A minibinder against a GntR family transcriptional regulator

The binder covered a patch of short strands and neighbouring loops on its target, a GntR family transcriptional regulator. This surface mixed nonpolar side chains, exposed backbone and charged groups. All structures and outcomes here came from computation, and none from a laboratory measurement.

Target sequence: MTTAVKQPPAADRVYTHVKQGVLERRYEGGTLLTEGELAEAVGVSRTPVREALLRLEVEGLIRLYPKKGALVLPVSAQEIADVVETRLLVEEHAARKAVPAPPGLLERLEELLARQKEQAAAGDFAAASVTDRCFHAEIVRSGGNEILSRLYDQLRDRQLRMGVAVMHSHPDRIAHTLAEHGEILDALRAGDADAAVGVVARHVGWFSNLARGEVR

Starting binder, 70 residues: SEEEDRKRFERNKARLRRLIKELAESPDADEDDIEFIEELIKDYAELGTLSASDEENFLATVERIRKAKQ

Modelled complex:
């Protein structure tokens, strides 16, 4: 039955639906999602819902409570601290390696920054968070170390959630983020590795105060 | 501010603990609901300070379970 597989399996559809909802904050942290609600939303039975939720729990996006449902987990203070530490390690290194900038990098970063500005102005925080991550990921990828690129990709989900959360809770930070991306780009254009690394450190390091201690 | 967030977090944590006491003292106490709320408070305390929206969602989740028993 070659045509029977056009649609992804039911469990994969539920998984994608819930994961995208969590990453985009359509399903906010602290929200309890029931199997029945998800089955109805996706148009499937409860069995594939249970399968998808188990996968999401393994990934740390939800917590299953027997007979109650799936609680959407917010990004914890500890997770923020871990992401910031890892980002600083990888992105400072990548920023230095990105001088001199490989062909096409500056043009891609210019396009991404312009796109992020439009998305932020439109209040499309989910899209702006994706574009924000793409900006940093392009710099990491430009260094040519495929192991670092794969390591950095493992941060994707938490980066997207942190980005959306910050735009909602600290809207005044949005303009600073865009300005700092412009500073990174200017440093790369100038061939100034120390400046690029310094801006990255300040830009990513800003989140350390949010994760520090019990206040975020 | 960070101090305001910390105070809100502790206040909400104390509120959740009071709800547990009220449920445990009720003659209609449901052990499954008590276990759920106890686990939720533990997870909530381990997460640290959250956005006001996230905290409101946790409280609403507890209220939804409590009201389902009334």
């Amino acid at each position: 039955m070659t045509t029977a597989v056009k649609q992804p399996p039911a469990a994969d559809r539920v998984y994608t639906h819930v994961k995208q909802g969590v990453l985009e904050r359509r399903y906010e942290g602290g929200t309890l999602l029931t199997e029945g609600e998800l089955a109805e939303a996706v148009g499937v039975s409860r069995t594939p819902v249970r399968e998808a939720l188990l996968r999401l729990e393994v990934e740390g996006l939800i917590r299953l409570y027997p007979k109650k449902g799936a609680l959407v987990l917010p990004v914890s203070a500890q997770e923020i601290a871990d992401v910031v530490e890892t980002r600083l390690l990888v992105e400072e290194h990548a920023a230095r390696k990105a001088v001199p900038a490989p062909p096409g990098l500056l043009e891609r970063l210019e396009e991404l920054l312009a796109r992020q500005k439009e998305q932020a102005a439109a209040g499309d925080f989910a899209a702006a968070s994706v574009t924000d991550r793409c900006f940093h990921a392009e710099i990491v990828r430009s260094g040519g170390n495929e192991i670092l690129s794969r390591l950095y990709d493992q941060l994707r989900d938490r980066q997207l959630r942190m980005g959306v959360a910050v735009m909602h809770s600290h809207p005044d930070r949005i303009a600073h983020t865009l300005a700092e991306h412009g500073e990174i780009l200017d440093a790369l254009r100038a061939g100034d590795a120390d400046a690029a690394v310094g801006v990255v450190a300040r830009h990513v390091g800003w989140f350390s105060n949010l994760a520090r201690g019990e206040v975020r | 501010s960070e101090e305001e967030d910390r105070k809100r977090f502790e206040r909400n944590k104390a509120r959740l603990r009071r709800l547990i006491k009220e449920l445990a003292e009720s003659p209609d106490a449901d052990e499954d609901d008590i276990e759920f709320i106890e686990e939720l408070i533990k997870d909530y305390a381990e997460l640290g300070t959250l956005s006001a929206s996230d905290e409101e969602n946790f409280l609403a989740t507890v209220e939804r379970i409590r009201k389902a028993k009334q």

In the starting design, binder helix 2 lay across target R63, Y65, K68 and L71, while helix 3 followed the target stretch from E28 to L32. Helix 1 made little contact. Each variant was built from and compared with the reference, meaning the best design up to that point. Replacements always refer to binder positions.

1. F9Q+I20L was predicted to stabilize the complex and became the reference. Neither helix 1 position held a lasting contact with the target, before or after. Elsewhere, binder L40 gained contact with target Y65 and binder N57 with target T31, while binder L47 left target S76. An indirect effect on how the helices sat together was plausible, but the two replacements could not be separated.

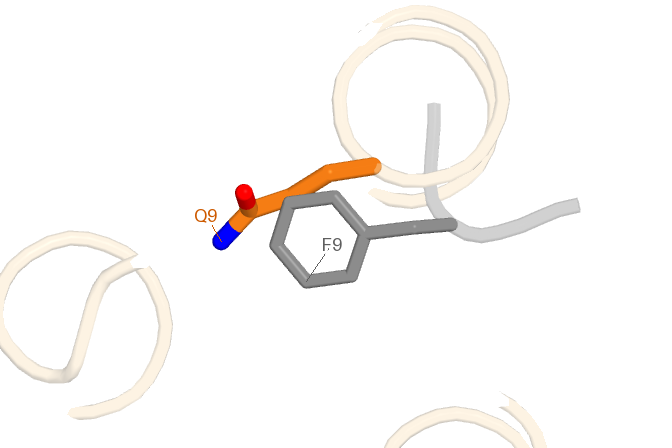
F9Q, with the old side chain in gray and the new in orange; target residues, blue in close-ups, are too distant to appear here. These views use one predicted model apiece and draw its polar contacts as dashes; the text goes by what most predictions agree on, which may be fewer bonds.

2. F36V left predicted binding about the same, and the reference was kept. On binder helix 2, F36 had rested against target L32, Y65 and K68. The smaller valine still met Y65 and K68, and binder I65 took up contact with L32, which may have offset the missing ring.

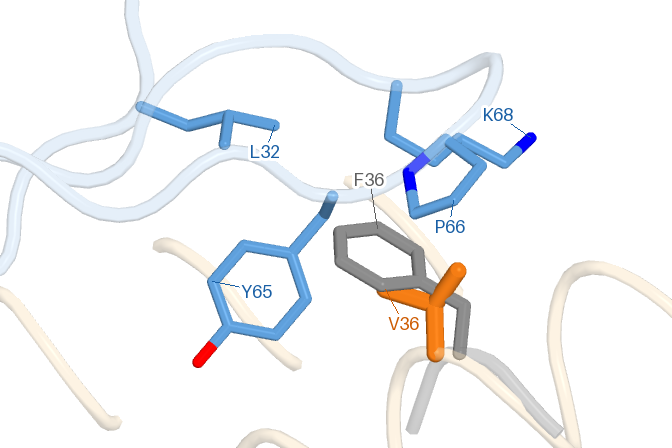
F36V beside target L32, Y65, P66 and K68.

3. F36W made no appreciable difference to predicted stability and was not adopted. Tryptophan covered target L32, Y65 and K68 just as phenylalanine had, although binder L40 lost touch with target L71. The site apparently had room for a larger ring without rewarding it.

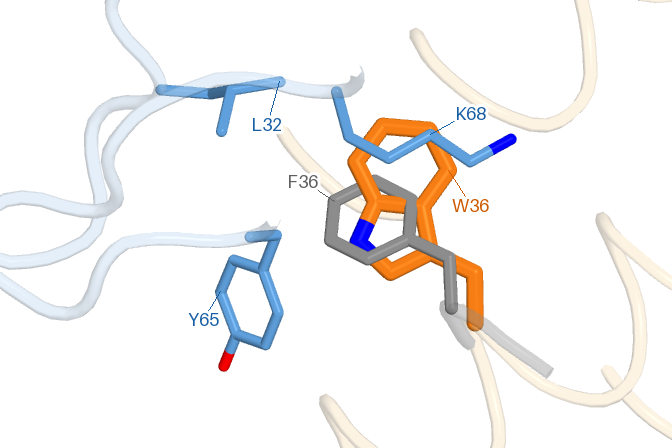
F36W beside target L32, Y65 and K68.

4. S51Y+S53W+R64K was predicted to diminish binding and was set aside. Binder Y51, in a loop, reached target I80 and L210, and binder W53, on helix 3, lay against target R25, A165 and S169. However, lysine at binder position 64 lost the arginine's hydrogen bond to the backbone of target L32, and contacts with target L71 and T31 also disappeared. These losses may have outweighed the added aromatic surface.

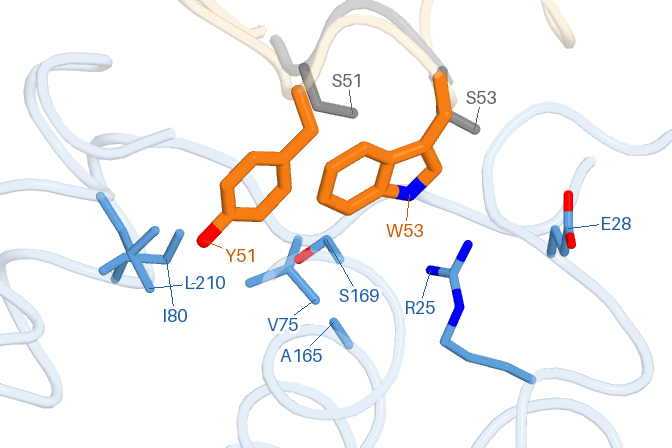
S51Y+S53W among target R25, E28, I80, A165, S169 and L210.

5. F36Q was predicted to destabilize the complex severely, so phenylalanine stayed. The binder could no longer be placed reliably on the target, leaving no new contacts to interpret. A polar amide was presumably a poor partner for the nonpolar surface formed by target L32, the Y65 ring and the hydrocarbon stem of K68.

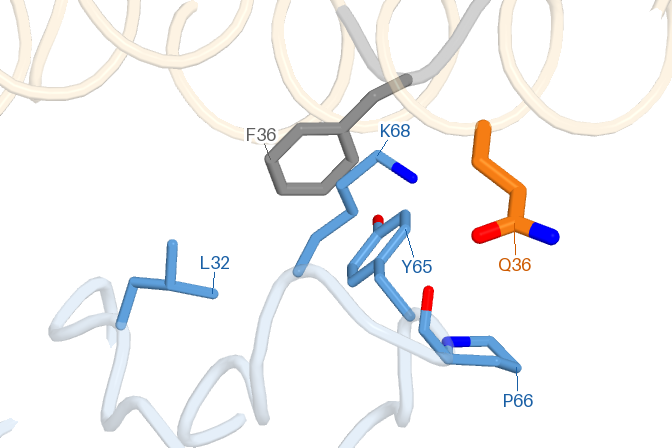
F36Q with target L32, Y65, P66 and K68.

6. F36R was predicted to diminish binding sharply and was discarded. Again, no dependable bound arrangement emerged. Arginine would have brought a charge into the nonpolar contact made by phenylalanine, and repulsion from target K68 may have added to that cost.

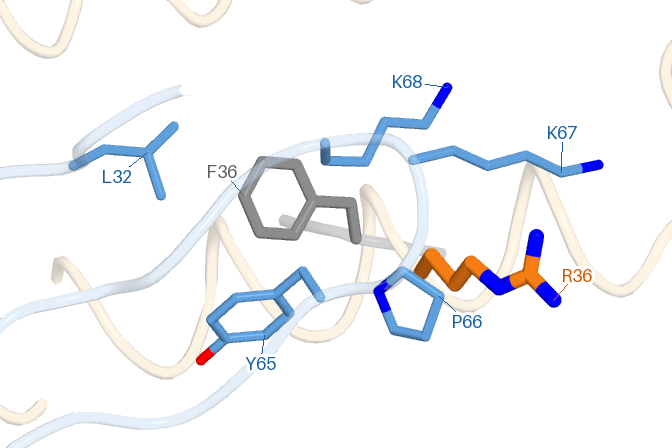
F36R with target L32, Y65, P66, K67 and K68.

7. S26D+D54Y+I65V was predicted to boost binding, and all three replacements passed into the reference. On binder helix 3, D54 had contacted only target P74, whereas tyrosine spread over target G29, G30, L73 and P74. Glycines leave the backbone accessible, which can suit a flat ring. Binder D26, in a loop, had no lasting target contact, and binder V65 only grazed target L32. Binder L40 and F58 lost contact with target L71 and G30, respectively. Tyrosine offered the most visible explanation, although this variant did not isolate it.

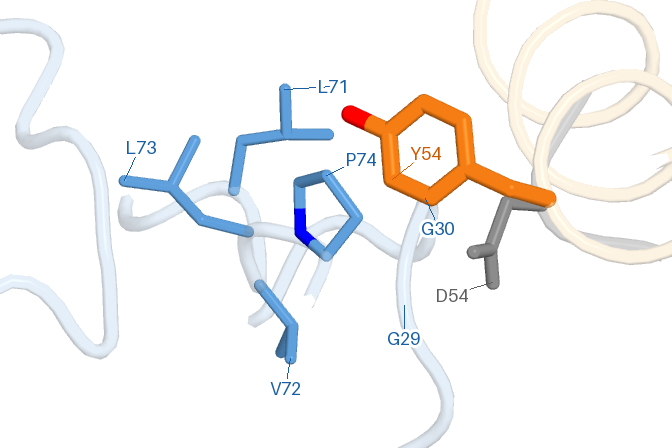
D54Y beside target G29, G30, L71, V72, L73 and P74.

8. Y54H was predicted to destabilize the complex greatly, and tyrosine was retained. Histidine stayed against target G29 and P74 but no longer met G30 or L73. As a lone replacement, it showed that position 54 mattered in this binding arrangement, probably because the smaller, more polar ring covered the patch less well.

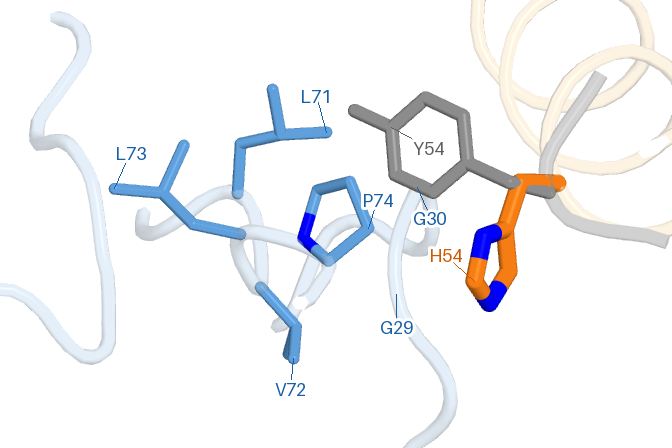
Y54H beside target G29, G30, L71, V72, L73 and P74.

9. N57Q+V65I+Q70E was predicted to diminish binding markedly and was dropped. On binder helix 3, N57 had hydrogen-bonded to target E28 and the G29 backbone while resting against G30 and T31. Glutamine, one methylene longer, bonded to target R216 instead, and binder T61 lost its hydrogen bond to the target G30 backbone. Binder I65 met target L32, and the terminal E70 of the binder had no partner. Disruption of the short-range polar fit was a likely cause, despite a new salt bridge between binder D32 and target K67.

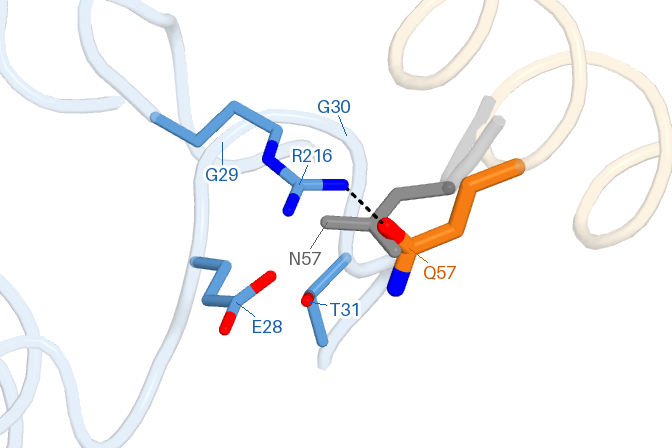
N57Q with target E28, G29, G30, T31 and R216.

10. Q9F was predicted to stabilize the complex, and the reference regained its original phenylalanine. Neither side chain at this helix 1 position made persistent contact with the target, so contacts did not explain the gain. The result suggested that I20L had been the useful part of variant 1, though the surrounding sequence had changed since then.

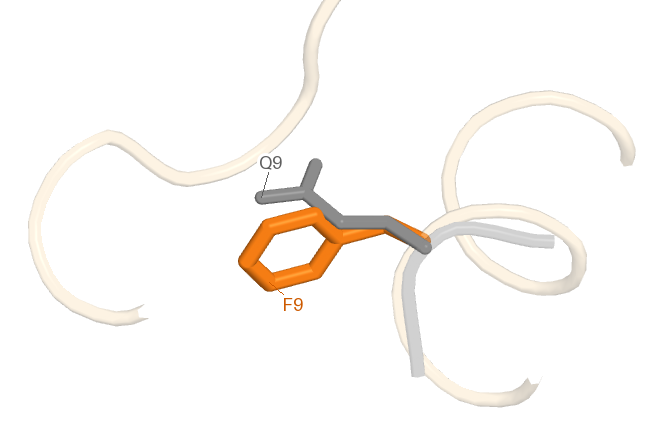
Q9F, with no target residue near enough to be drawn.

11. D5E+E39P+T49Y was predicted to destabilize the complex strongly and was not kept. Binder E5 on helix 1 and Y49 in a loop only brushed the target around R212. Binder P39 still met target Y65, as glutamate had, but binder Y54 lost target L73. Proline lacks a backbone amide hydrogen and may have strained helix 2, although its share of the loss was unknown.

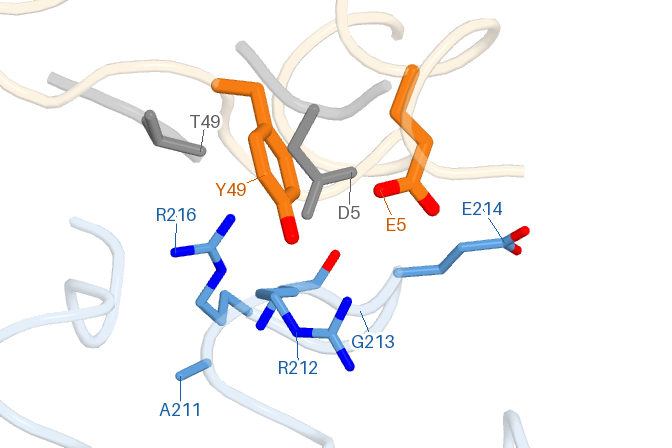
T49Y+D5E near target A211, R212, G213, E214 and R216.

12. S1R+E39D+T49W was predicted to diminish binding by a wide margin, leaving the reference in place. Binder R1 brought a positive charge close to target R216, binder D39 preserved the contact with target Y65, and binder W49 found no stable partner. Charge repulsion and aspartate's weaker preference for helices were both possible contributors.

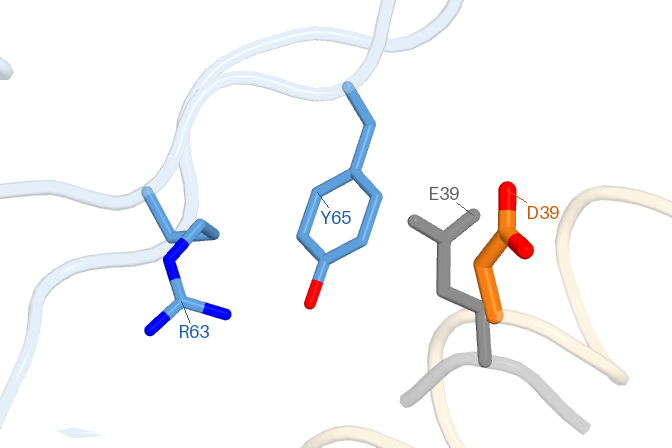
E39D beside target R63 and Y65.

13. With E39R+T49I+Y54E, predicted stability was essentially unchanged, and the reference stood. Binder R39 lay against target Y65, binder I49 skimmed target G30, and glutamate at binder position 54 kept none of the tyrosine's contacts. The binder also sat differently on the target. That shift may explain why losing tyrosine was tolerated here when it had been so costly in variant 8.

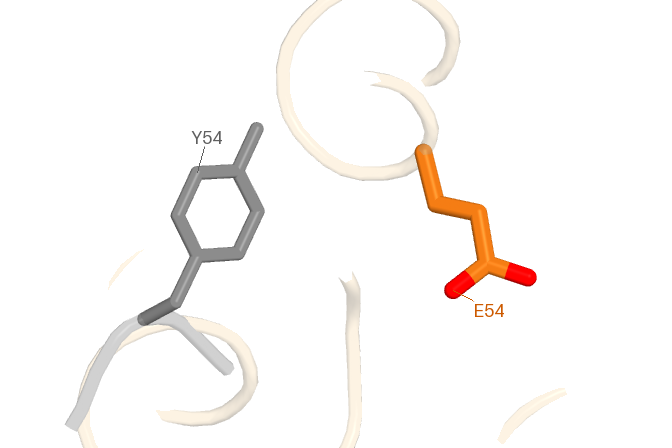
Y54E, with the old binder overlaid on the new pose and no target residue close enough to be drawn.

14. S1Y+E2D+R64E was predicted to destabilize the complex substantially and was rejected. Binder Y1 reached target A77, while position 2 remained at the fringe of target R212. Binder R64 had lightly touched target E37, and glutamate lost that contact. Reversing the charge near an acidic target residue may have been unfavorable, but the replacements at the amino terminus could also have contributed.

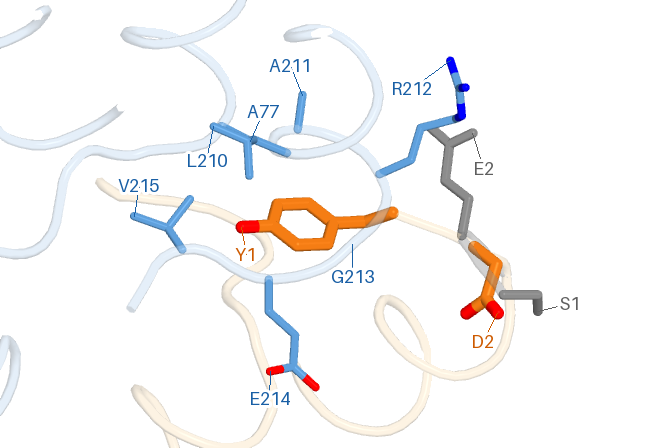
S1Y+E2D near target A77 and L210 through V215, with the old binder overlaid on the new pose.

15. D5E+E39R was predicted to diminish binding steeply, and neither replacement was carried forward. Binder E5 made only glancing contact with target G213. Binder R39 kept target Y65 and added P66, and binder F58 gained a backbone hydrogen bond with target G30. These contacts did not account for the loss, a reminder that added contacts need not mean a better prediction.

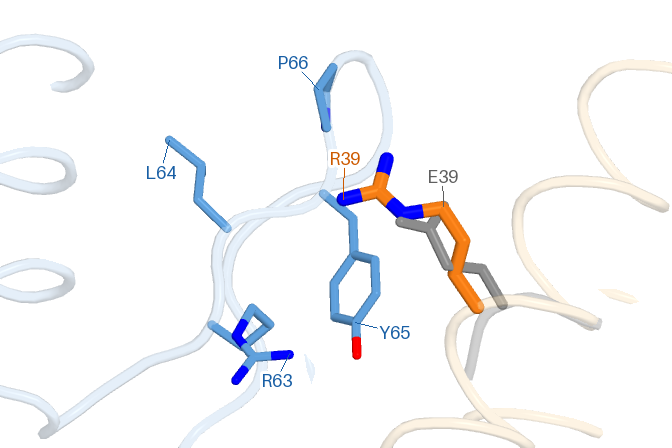
E39R beside target R63, L64, Y65 and P66.

16. F36E was predicted to destabilize the complex drastically, so the reference held. No trustworthy placement of the binder remained. Although glutamate could in principle pair with target K68, it fared as poorly as glutamine and arginine had. This pointed to the loss of nonpolar contact with target L32 and Y65 as the shared problem.

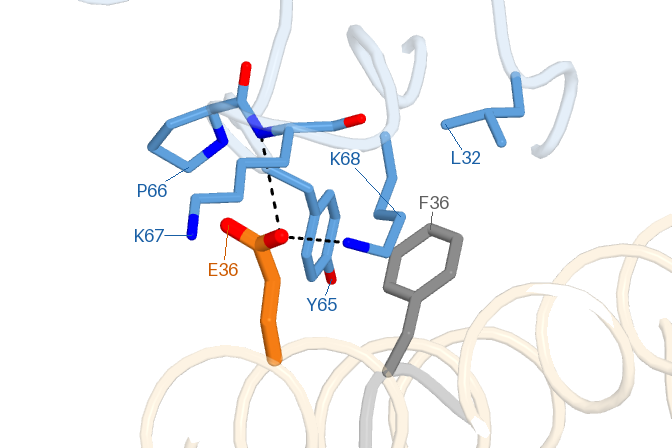
F36E with target L32, Y65, P66, K67 and K68.

17. D5H+V65M was predicted to diminish binding and went no further. Both positions engaged the target more closely: binder H5 hydrogen-bonded to the target G213 backbone, and binder M65 settled against target L32. Meanwhile, binder E39 lost target Y65 and binder Y54 lost target L73. Gains at the edges may have come at the expense of the central fit.

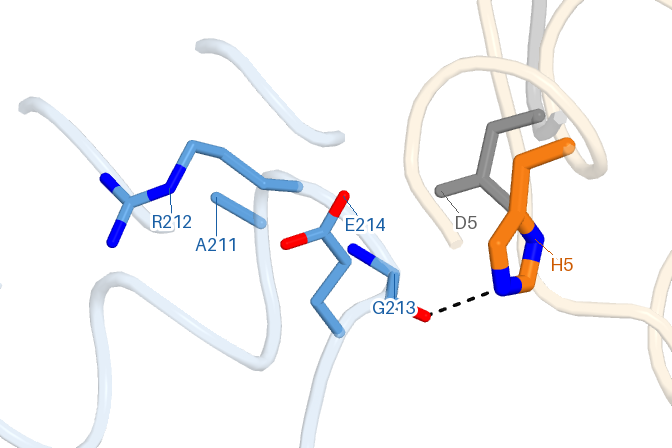
D5H near target A211, R212, G213 and E214.

18. F36D+N57T+V65Y was predicted to destabilize the complex heavily and was not adopted. The bound arrangement was too uncertain for contacts to be assigned. Aspartate at binder position 36 matched the earlier polar failures there, but replacing the hydrogen-bonding N57 or adding bulk near target L32 could also have done harm.

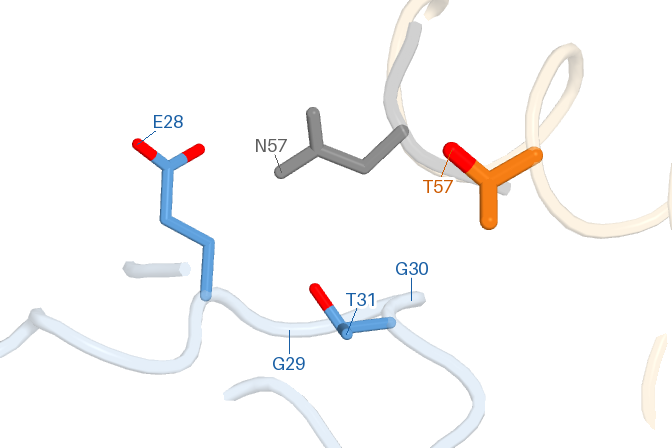
N57T with target E28, G29, G30 and T31.

The best design overall was variant 10, which differed from the start by I20L+S26D+D54Y+I65V. Together these replacements were predicted to boost binding greatly, and the interface was modelled with confidence.

Final binder: SEEEDRKRFERNKARLRRLLKELAEDPDADEDDIEFIEELIKDYAELGTLSASYEENFLATVERVRKAKQ

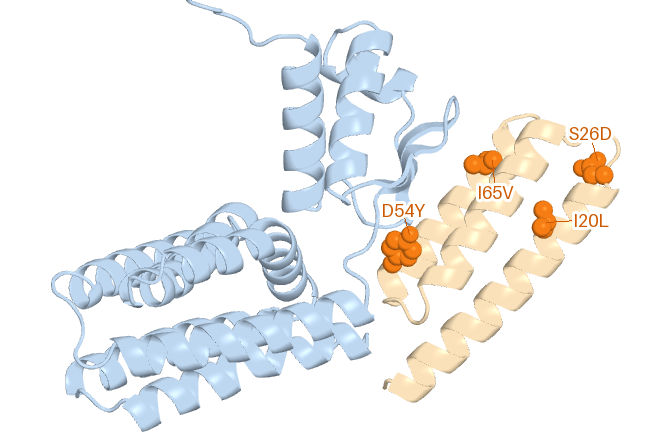
The whole final complex, with the target in pale blue, the binder in pale orange and side chains that differ from the start as orange spheres.

On binder helix 2, the predictions favored a hydrophobic side chain at position 36, facing target L32, Y65 and K68. Phenylalanine, valine and tryptophan all served. Around it, binder D33 and D43 formed salt bridges with target K68 and R63, binder E39 and L40 met target Y65, and binder L47 and the loop residue L50 covered target P74. Of these supporting positions only 39 was varied, never alone, and no variant improved on glutamate there.

On helix 3, the predictions favored tyrosine at position 54, lying over target G29, G30, L73 and P74, unless the binder shifted its pose. The short polar side chains of binder N57 and T61 hydrogen-bonded to exposed target backbone, with binder F58 against target L71 and binder S53 bonded to target R25. The clearest things to avoid were a polar or charged residue at position 36 and histidine at 54. Combined replacements gave more tentative warnings against glutamine at 57, proline at 39, giving up arginine at 64, and gaining peripheral contacts at the cost of central ones.